# Fitting a minibinder to the helices of a YbaB/EbfC protein

A largely helical surface poses a chemical problem: its nonpolar side chains lie in long, exposed strips, interrupted by polar and charged groups. A binder has to cover the strips without stranding those groups. Here the surface belongs to a YbaB/EbfC family nucleoid-associated protein from an unclassified Microbacterium, and the binder has 68 residues. Nothing below is measured; every structure and effect is predicted.

Target sequence: MDDATSRAITAMHERIDAQIAQAQRLAEDSARLTAQVESTVVEVSSSDRTVTVRARPSGAVDEVALGPSAAERDPRVLGALITETVARAQRAAAERAVSEMAAILGADSPLVAETRAELERAFPGPRGGEGIRYS

Starting binder: RRRRRERRRRRRERLLGFFGRLIFRFLARKRERILDEYLEKVAGDPEGVEEVDEIYDEAEEKIAEILA

The two are predicted to dock like this:
Amino acid sequence: MDDATSRAITAMHERIDAQIAQAQRLAEDSARLTAQVESTVVEVSSSDRTVTVRARPSGAVDEVALGPSAAERDPRVLGALITETVARAQRAAAERAVSEMAAILGADSPLVAETRAELERAFPGPRGGEGIRYS
Amino acid sequence: RRRRRERRRRRRERLLGFFGRLIFRFLARKRERILDEYLEKVAGDPEGVEEVDEIYDEAEEKIAEILA
Repeated sequence: MDDATSRAITAMHERIDAQIAQAQRLAEDSARLTAQVESTVVEVSSSDRTVTVRARPSGAVDEVALGPSAAERDPRVLGALITETVARAQRAAAERAVSEMAAILGADSPLVAETRAELERAFPGPRGGEGIRYS
Repeated sequence: RRRRRERRRRRRERLLGFFGRLIFRFLARKRERILDEYLEKVAGDPEGVEEVDEIYDEAEEKIAEILA
């Protein structure tokens, strides 16, 4: 291995060490977030309140509650309504977690900005969902 | 080689929680740019290429451990 290669390897180690230090700082900050986020549950109801879902930022669904009118619904319609309400609850919980992250790390944090972008890809809003769910 | 890196990354990601995965992916984009830069700088030296690959993989493992 020649001198130029050796210098490149040394420089790469320095760049990587800086990233590892950044990961440590982010992990320490996120540990405080994890405790707060783990206690967060978001509740979302369908517009007619037939379905209510409680979800966590992890995506976990704690409860699906059905109101009295659920018994009068076509099972296929009810199933679609449950599916839609779960997706909305999961998105709302993830958005709450990002808001809590922004409150701790700062609204201008590059990590917060990237996390919002990731959530838009994972849980598209009305604008993002329009292109995918036609059929 | 790329397929192996992708499989290892996916395995490491499965061990992470919600925030851990977001942070890991955020840093992985930066780490991939570093990998590409230094692979180019050592392209004529097979031992250098092997070392760059090793530094990258060890960093991914350590960062996943930190975030787990």

Each mutant is built on the reference, the best design up to that point, and compared with it. Substitutions are always in the binder, and target residues are identified as such.

## Contacts spread over helices 2 and 3

The first mutant combines I23L, R29K and E47F. Binder I23 rests against target L26 and L111, R29 forms salt bridges with target E114 and E118, and E47 grazes target M1. Given these substitutions, the model expects greatly diminished binding. No reliable bound arrangement emerges, so contacts cannot tell us which change is responsible, although all three look either conservative or peripheral.

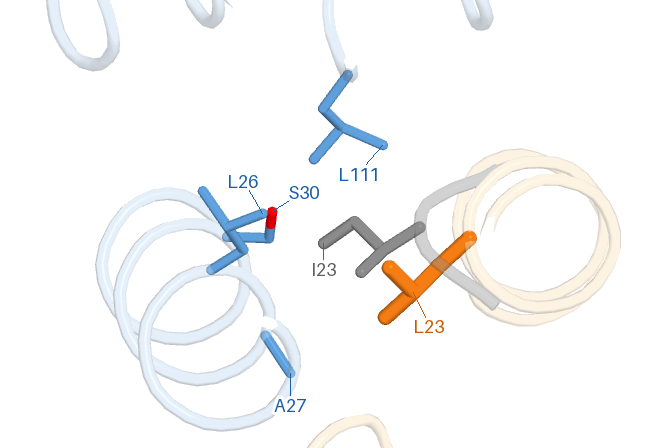
Binder I23L near target L26, A27, S30 and L111, with the old side chain gray, the new one orange and target residues blue. Only one of the repeated predictions is pictured each time, with dashes for its possible hydrogen bonds; the description keeps to bonds found in a majority of the models.

Next come E6R, L22R and K62R. Binder E6 has no lasting partner, L22 contacts target T115, and K62 lies against target I20. Relative to the reference, predicted binding persists about unchanged. R6 stays free, R62 keeps the I20 contact, and R22 bridges to target E118. The salt bridge may compensate for the lost packing.

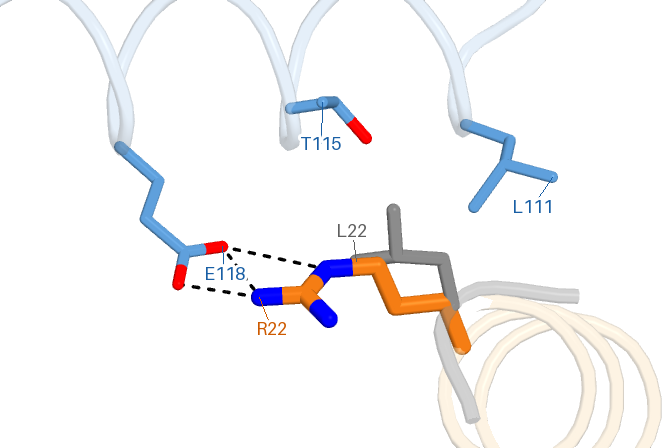
Binder L22R with target L111, T115 and E118.

G48R, E51L and L67Q alter helix 3, where G48 skims target M1, T5 and I9, E51 meets target I9, and L67 meets target A27. The predicted call is binding far weaker than the reference's. The mutant cannot be placed with confidence, which leaves the cause open.

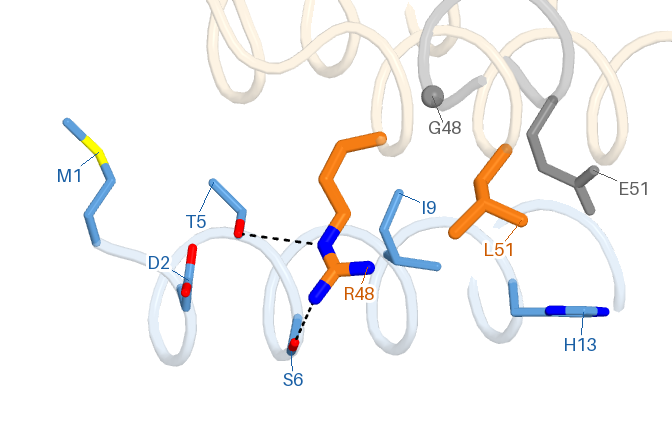
Binder G48R and E51L with target M1, D2, T5, S6, I9 and H13.

## The binder along the target's first helix

R33E reverses a charge with no consistent target partner, and K41A shortens a side chain that only brushes target A8. The prediction is that the pair does essentially nothing to binding. E33 remains unengaged and A41 still brushes A8, suggesting that neither position contributes much here.

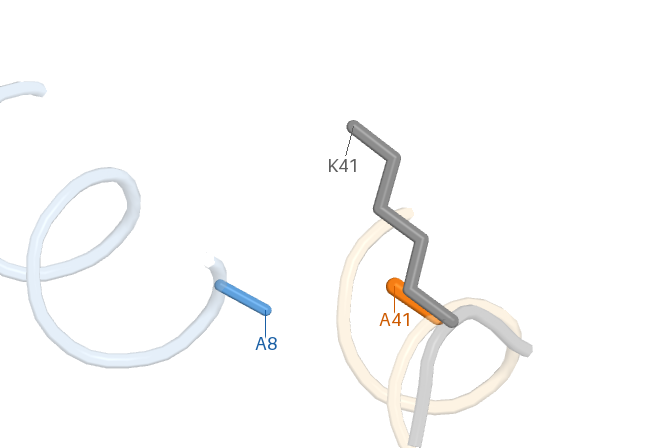
Binder K41A beside target A8.

R29L, I34L and I66P replace the arginine paired with target E114 and E118, an isoleucine against target M12, R15 and I16, and another against target Q24. If the binder takes these on, its engagement is expected to be severely impaired. No trustworthy complex results. Leucine cannot form salt bridges and proline disrupts helical hydrogen bonding, so either could contribute.

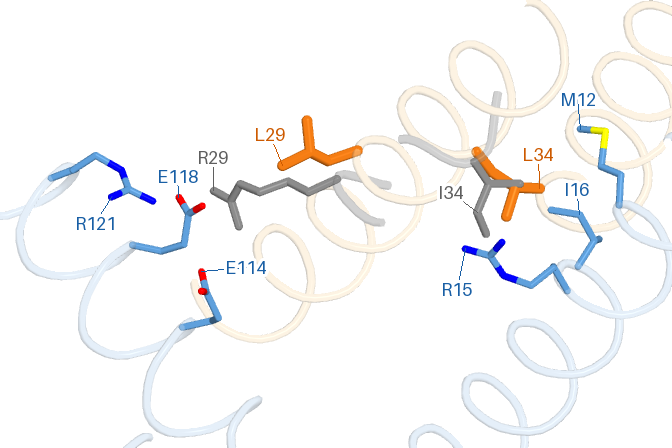
Binder I34L and R29L, laid onto the earlier design's pose, with target M12, R15, I16, E114, E118 and R121.

Now consider Y38M, D45A and I63L. Binder Y38 covers target A8, A11 and M12; D45, in a loop, hydrogen-bonds to target T5 near the like-charged D2; and I63 contacts target Q19, I20 and A23. Introduced into the reference, they produce a large predicted loss of binding. The binding mode becomes uncertain. Removing both a broad ring and a hydrogen bond may outweigh any relief from charge repulsion.

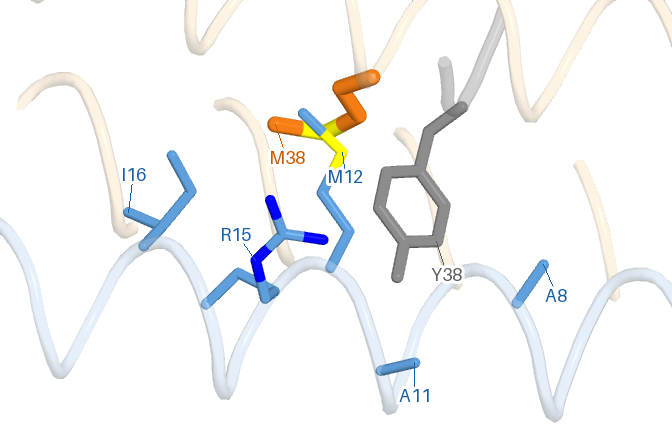
Binder Y38M, laid onto the earlier design's pose, with target A8, A11, M12, R15 and I16.

## The aromatic residues and their neighbours

F18R and F19Y change adjacent rings. Binder F18 is at the fringe of target P57, S58 and A94, while F19 sits against target L33, V37, A97 and M101. Given this pair, the model expects roughly unaltered binding. R18 finds no stable partner, Y19 retains only M101, and binder F26 loses target L111 and E114. The contacts do not explain why these losses cost so little.

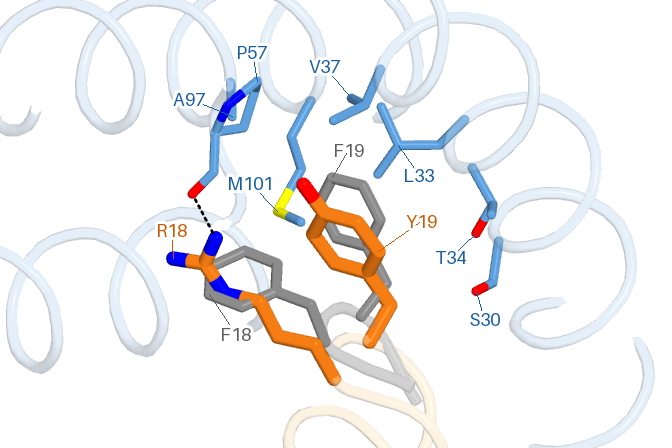
Binder F19Y and F18R with target S30, L33, T34, V37, P57, A97 and M101.

F26H changes the ring lying on target P110, L111 and E114, and E47I changes a residue scarcely reaching target M1. Predicted binding stays near the reference level. H26 keeps P110 and L111, I47 remains marginal, and binder D45 loses its packing against target T5. A smaller, more polar ring apparently covers enough of the patch.

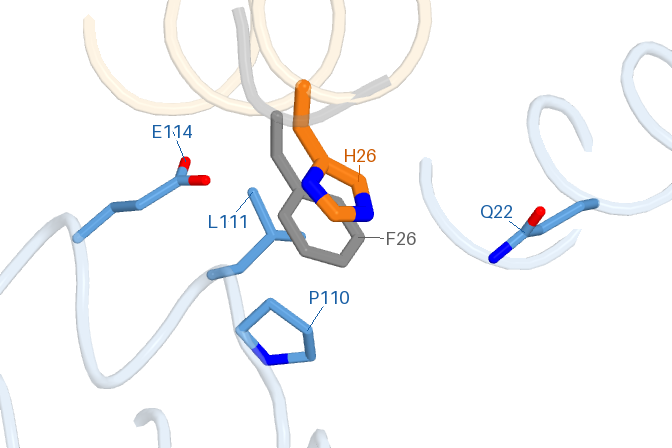
Binder F26H with target Q22, P110, L111 and E114.

I34V trims the side chain against target M12, R15 and I16, while Y56N replaces a ring just within reach of target M12. The computed call is little change. V34 keeps M12 and R15, and N56 stays peripheral. Binder F19 gains target T34, while L22 loses target T115 and I55 loses target I16. Valine probably preserves enough of isoleucine's branched shape.

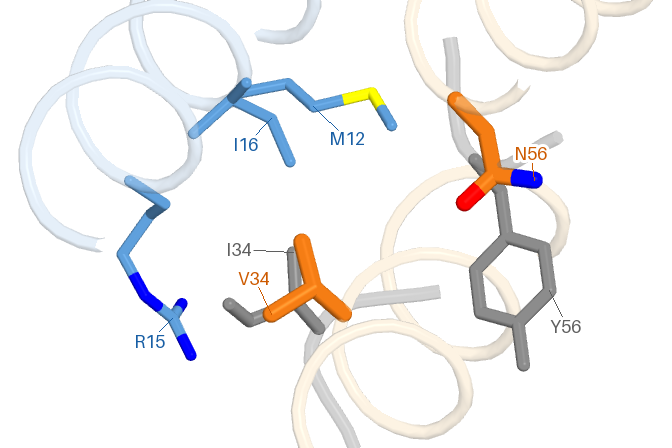
Binder I34V and Y56N with target M12, R15 and I16.

F26N, G48K and A59S come together. Binder F26 covers target P110, L111 and E114, G48 skims the target's N-terminal end, and A59 contacts target I16. This combination is predicted to reduce binding. N26 holds only L111, K48 reaches target T5 and I9, and S59 keeps I16. Binder F18 and K30 gain target T115 and Q19 respectively, but L27 and R31 lose their hydrogen bonds to Q19. Those bonds and the missing ring are plausible causes.

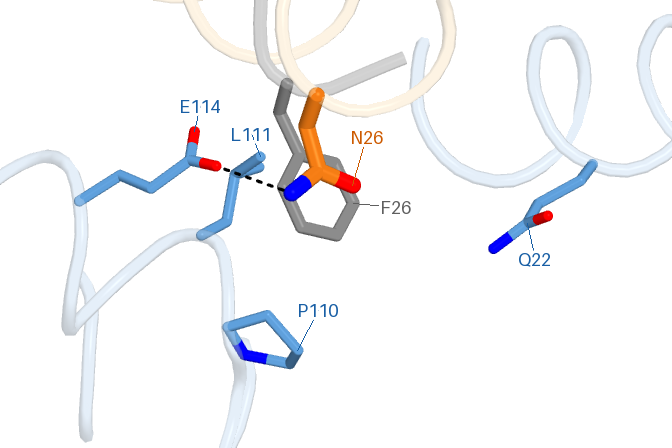
Binder F26N with target Q22, P110, L111 and E114.

## The patch around target L33 and V37

In F19I, G20D and E47A, the outgoing residues are the ring against target L33, V37, A97 and M101, an unengaged glycine, and the glutamate grazing target M1. With these, engagement is expected to be enhanced, and the mutant becomes the reference. I19 lies along target S30, L33, T34 and V37, D20 hydrogen-bonds to S30, and A47 stays marginal. Binder F18, L22 and F26 gain target S58, M101 and L26 respectively. A smaller side chain and a new polar anchor may together seat the helix better.

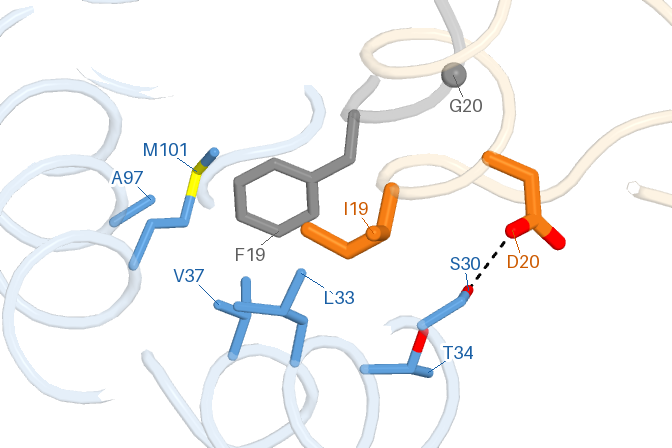
Binder F19I and G20D with target S30, L33, T34, V37, A97 and M101.

I19V shortens the residue on target S30, L33, T34 and V37, and K30R replaces a lysine hydrogen-bonded to target Q22. The pair produces a predicted gain in binding, and both are carried into a new reference. V19 keeps all but S30, R30 forms a salt bridge with target E114, and binder L22 releases target M101. Compact packing, the new charge pair, or both could account for the gain.

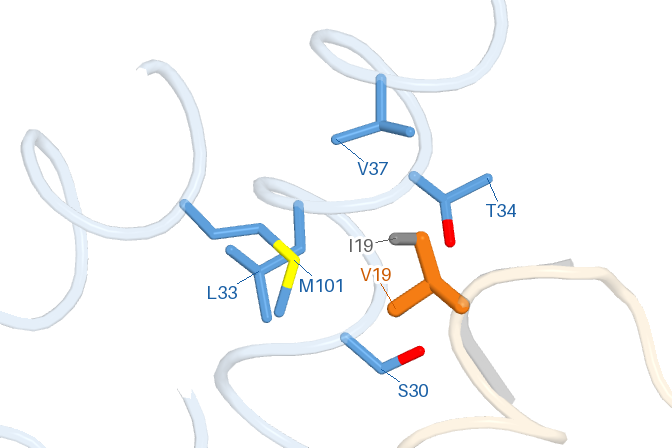
Binder I19V with target S30, L33, T34, V37 and M101.

## The middle of the interface and its acidic rim

L27Q and I66F follow. Binder L27 nestles among target Q19, Q22, A23 and L26, with a backbone hydrogen bond to Q19, and I66 contacts target A23 and Q24. The model expects diminished binding. Q27 keeps the hydrogen bond but packs only against A23, while F66 adds target I20. Binder R25 and R30 lose their salt bridges, though R33 gains one to target E114 and some packing shifts. A polar amide probably fills leucine's place poorly.

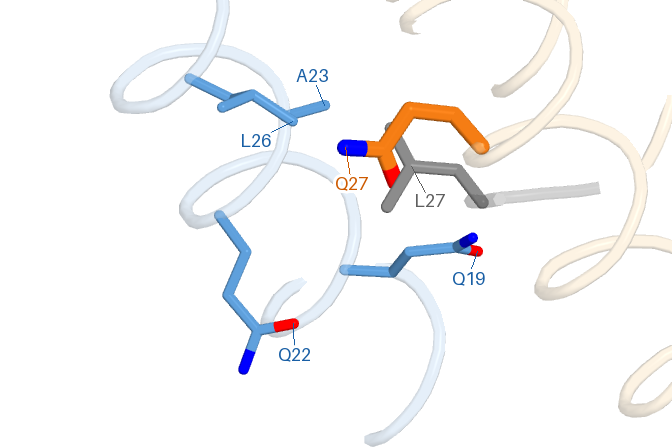
Binder L27Q with target Q19, Q22, A23 and L26.

D20P, F26Y and I55L replace the hydrogen-bond partner of target S30, the ring on target L26, P110, L111 and E114, and the isoleucine spanning target I9, M12, H13 and I16. Relative to the reference, predicted binding deteriorates. Y26 keeps the ring's contacts, but P20 loses the hydrogen bond and L55 loses I9 and I16. Binder I23 gains target L111, and R29 nears the like-charged target R121. The losses at 20 and 55 are the likelier causes.

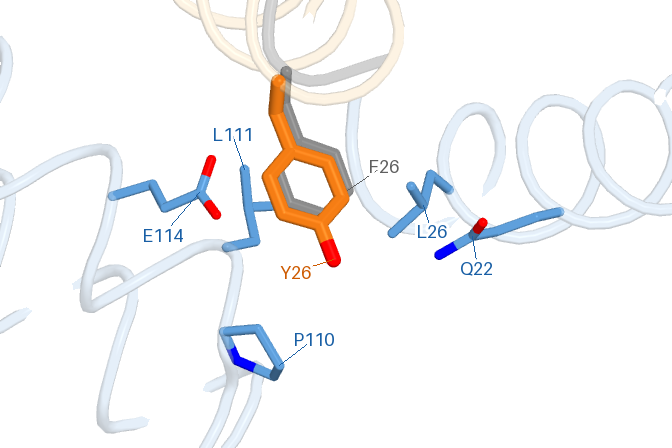
Binder F26Y with target Q22, L26, P110, L111 and E114.

V19F and R30K restore starting residues where V19 contacts target L33, T34 and V37 and R30 pairs with target E114. The predicted call is greatly weakened binding. F19 adds target M101, yet neighbouring F18 loses target V37, P57 and S58, and K30 returns to target Q22 in place of the salt bridge. The large ring may hold its neighbour off the surface, though K30 could share the responsibility.

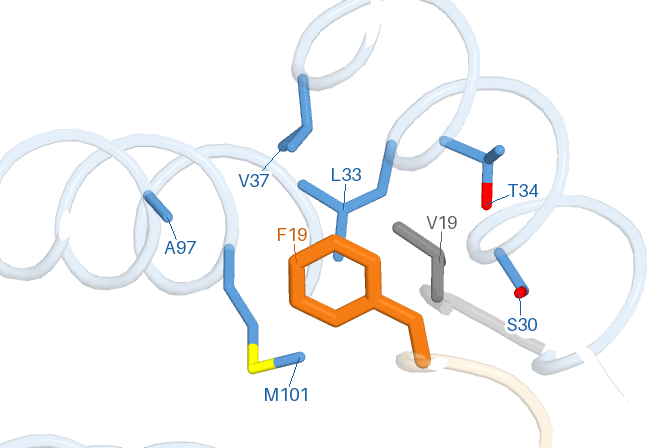
Binder V19F with target S30, L33, T34, V37, A97 and M101.

F18M, L22M and R29L change the ring on target V37, P57 and S58, the leucine on target T115, and the arginine bridging target E114 and E118. Together they are predicted to reduce binding sharply. Both methionines keep the old contacts, and M22 adds target M101. However, L29 hardly reaches E114, and binder R30 loses its bridge too. The loss of charge pairing is the most likely explanation.

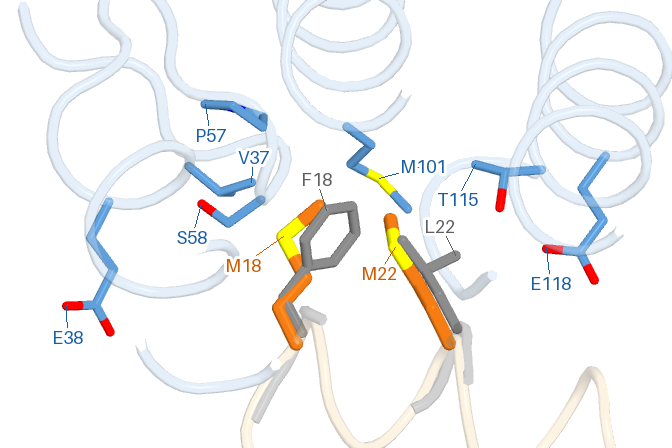
Binder F18M and L22M with target V37, E38, P57, S58, M101, T115 and E118.

## What this target wants

The best design carries F19V, G20D, K30R and E47A. It is predicted to bind far better than the start, in a confidently modelled complex.

Final binder: RRRRRERRRRRRERLLGFVDRLIFRFLARRRERILDEYLEKVAGDPAGVEEVDEIYDEAEEKIAEILA

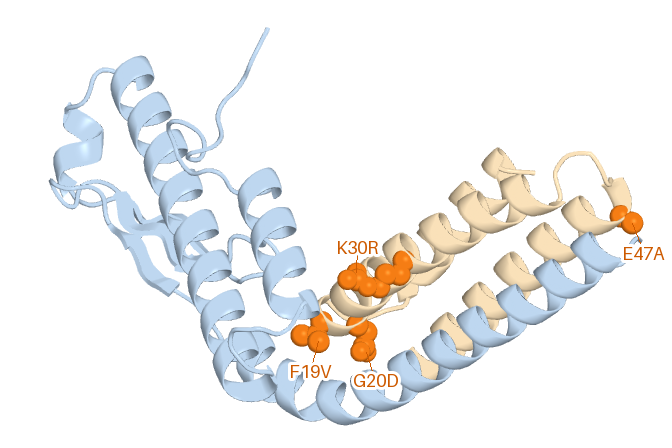
The whole final complex, with the target pale blue, the binder pale orange and side chains that differ from the start as orange spheres.

Since every mutant combines substitutions, the preferences of single positions are inferences. Near target L33 and V37, the predictions favor a small branched side chain at binder position 19, between F18 and an aspartate at 20 that hydrogen-bonds to target S30. In the centre, they favor nonpolar I23 and L27 and a ring at 26. Facing target E114 and E118, they favor arginines at 25, 29 and 30; every mutant lacking R29 fares far worse.

Along the target's first helix, the modelled interface rests on binder I34, Y38, I55, I63, I66 and L67, with polar links from R31 to target Q19, E37 to target R15 and D45 to target T5. Binder positions 6, 33, 41 and 56 appear tolerant.

The predictions argue against renewed bulk at 19, a polar residue at 27, prolines in the contacting helices, and giving up the salt bridges for more nonpolar contact.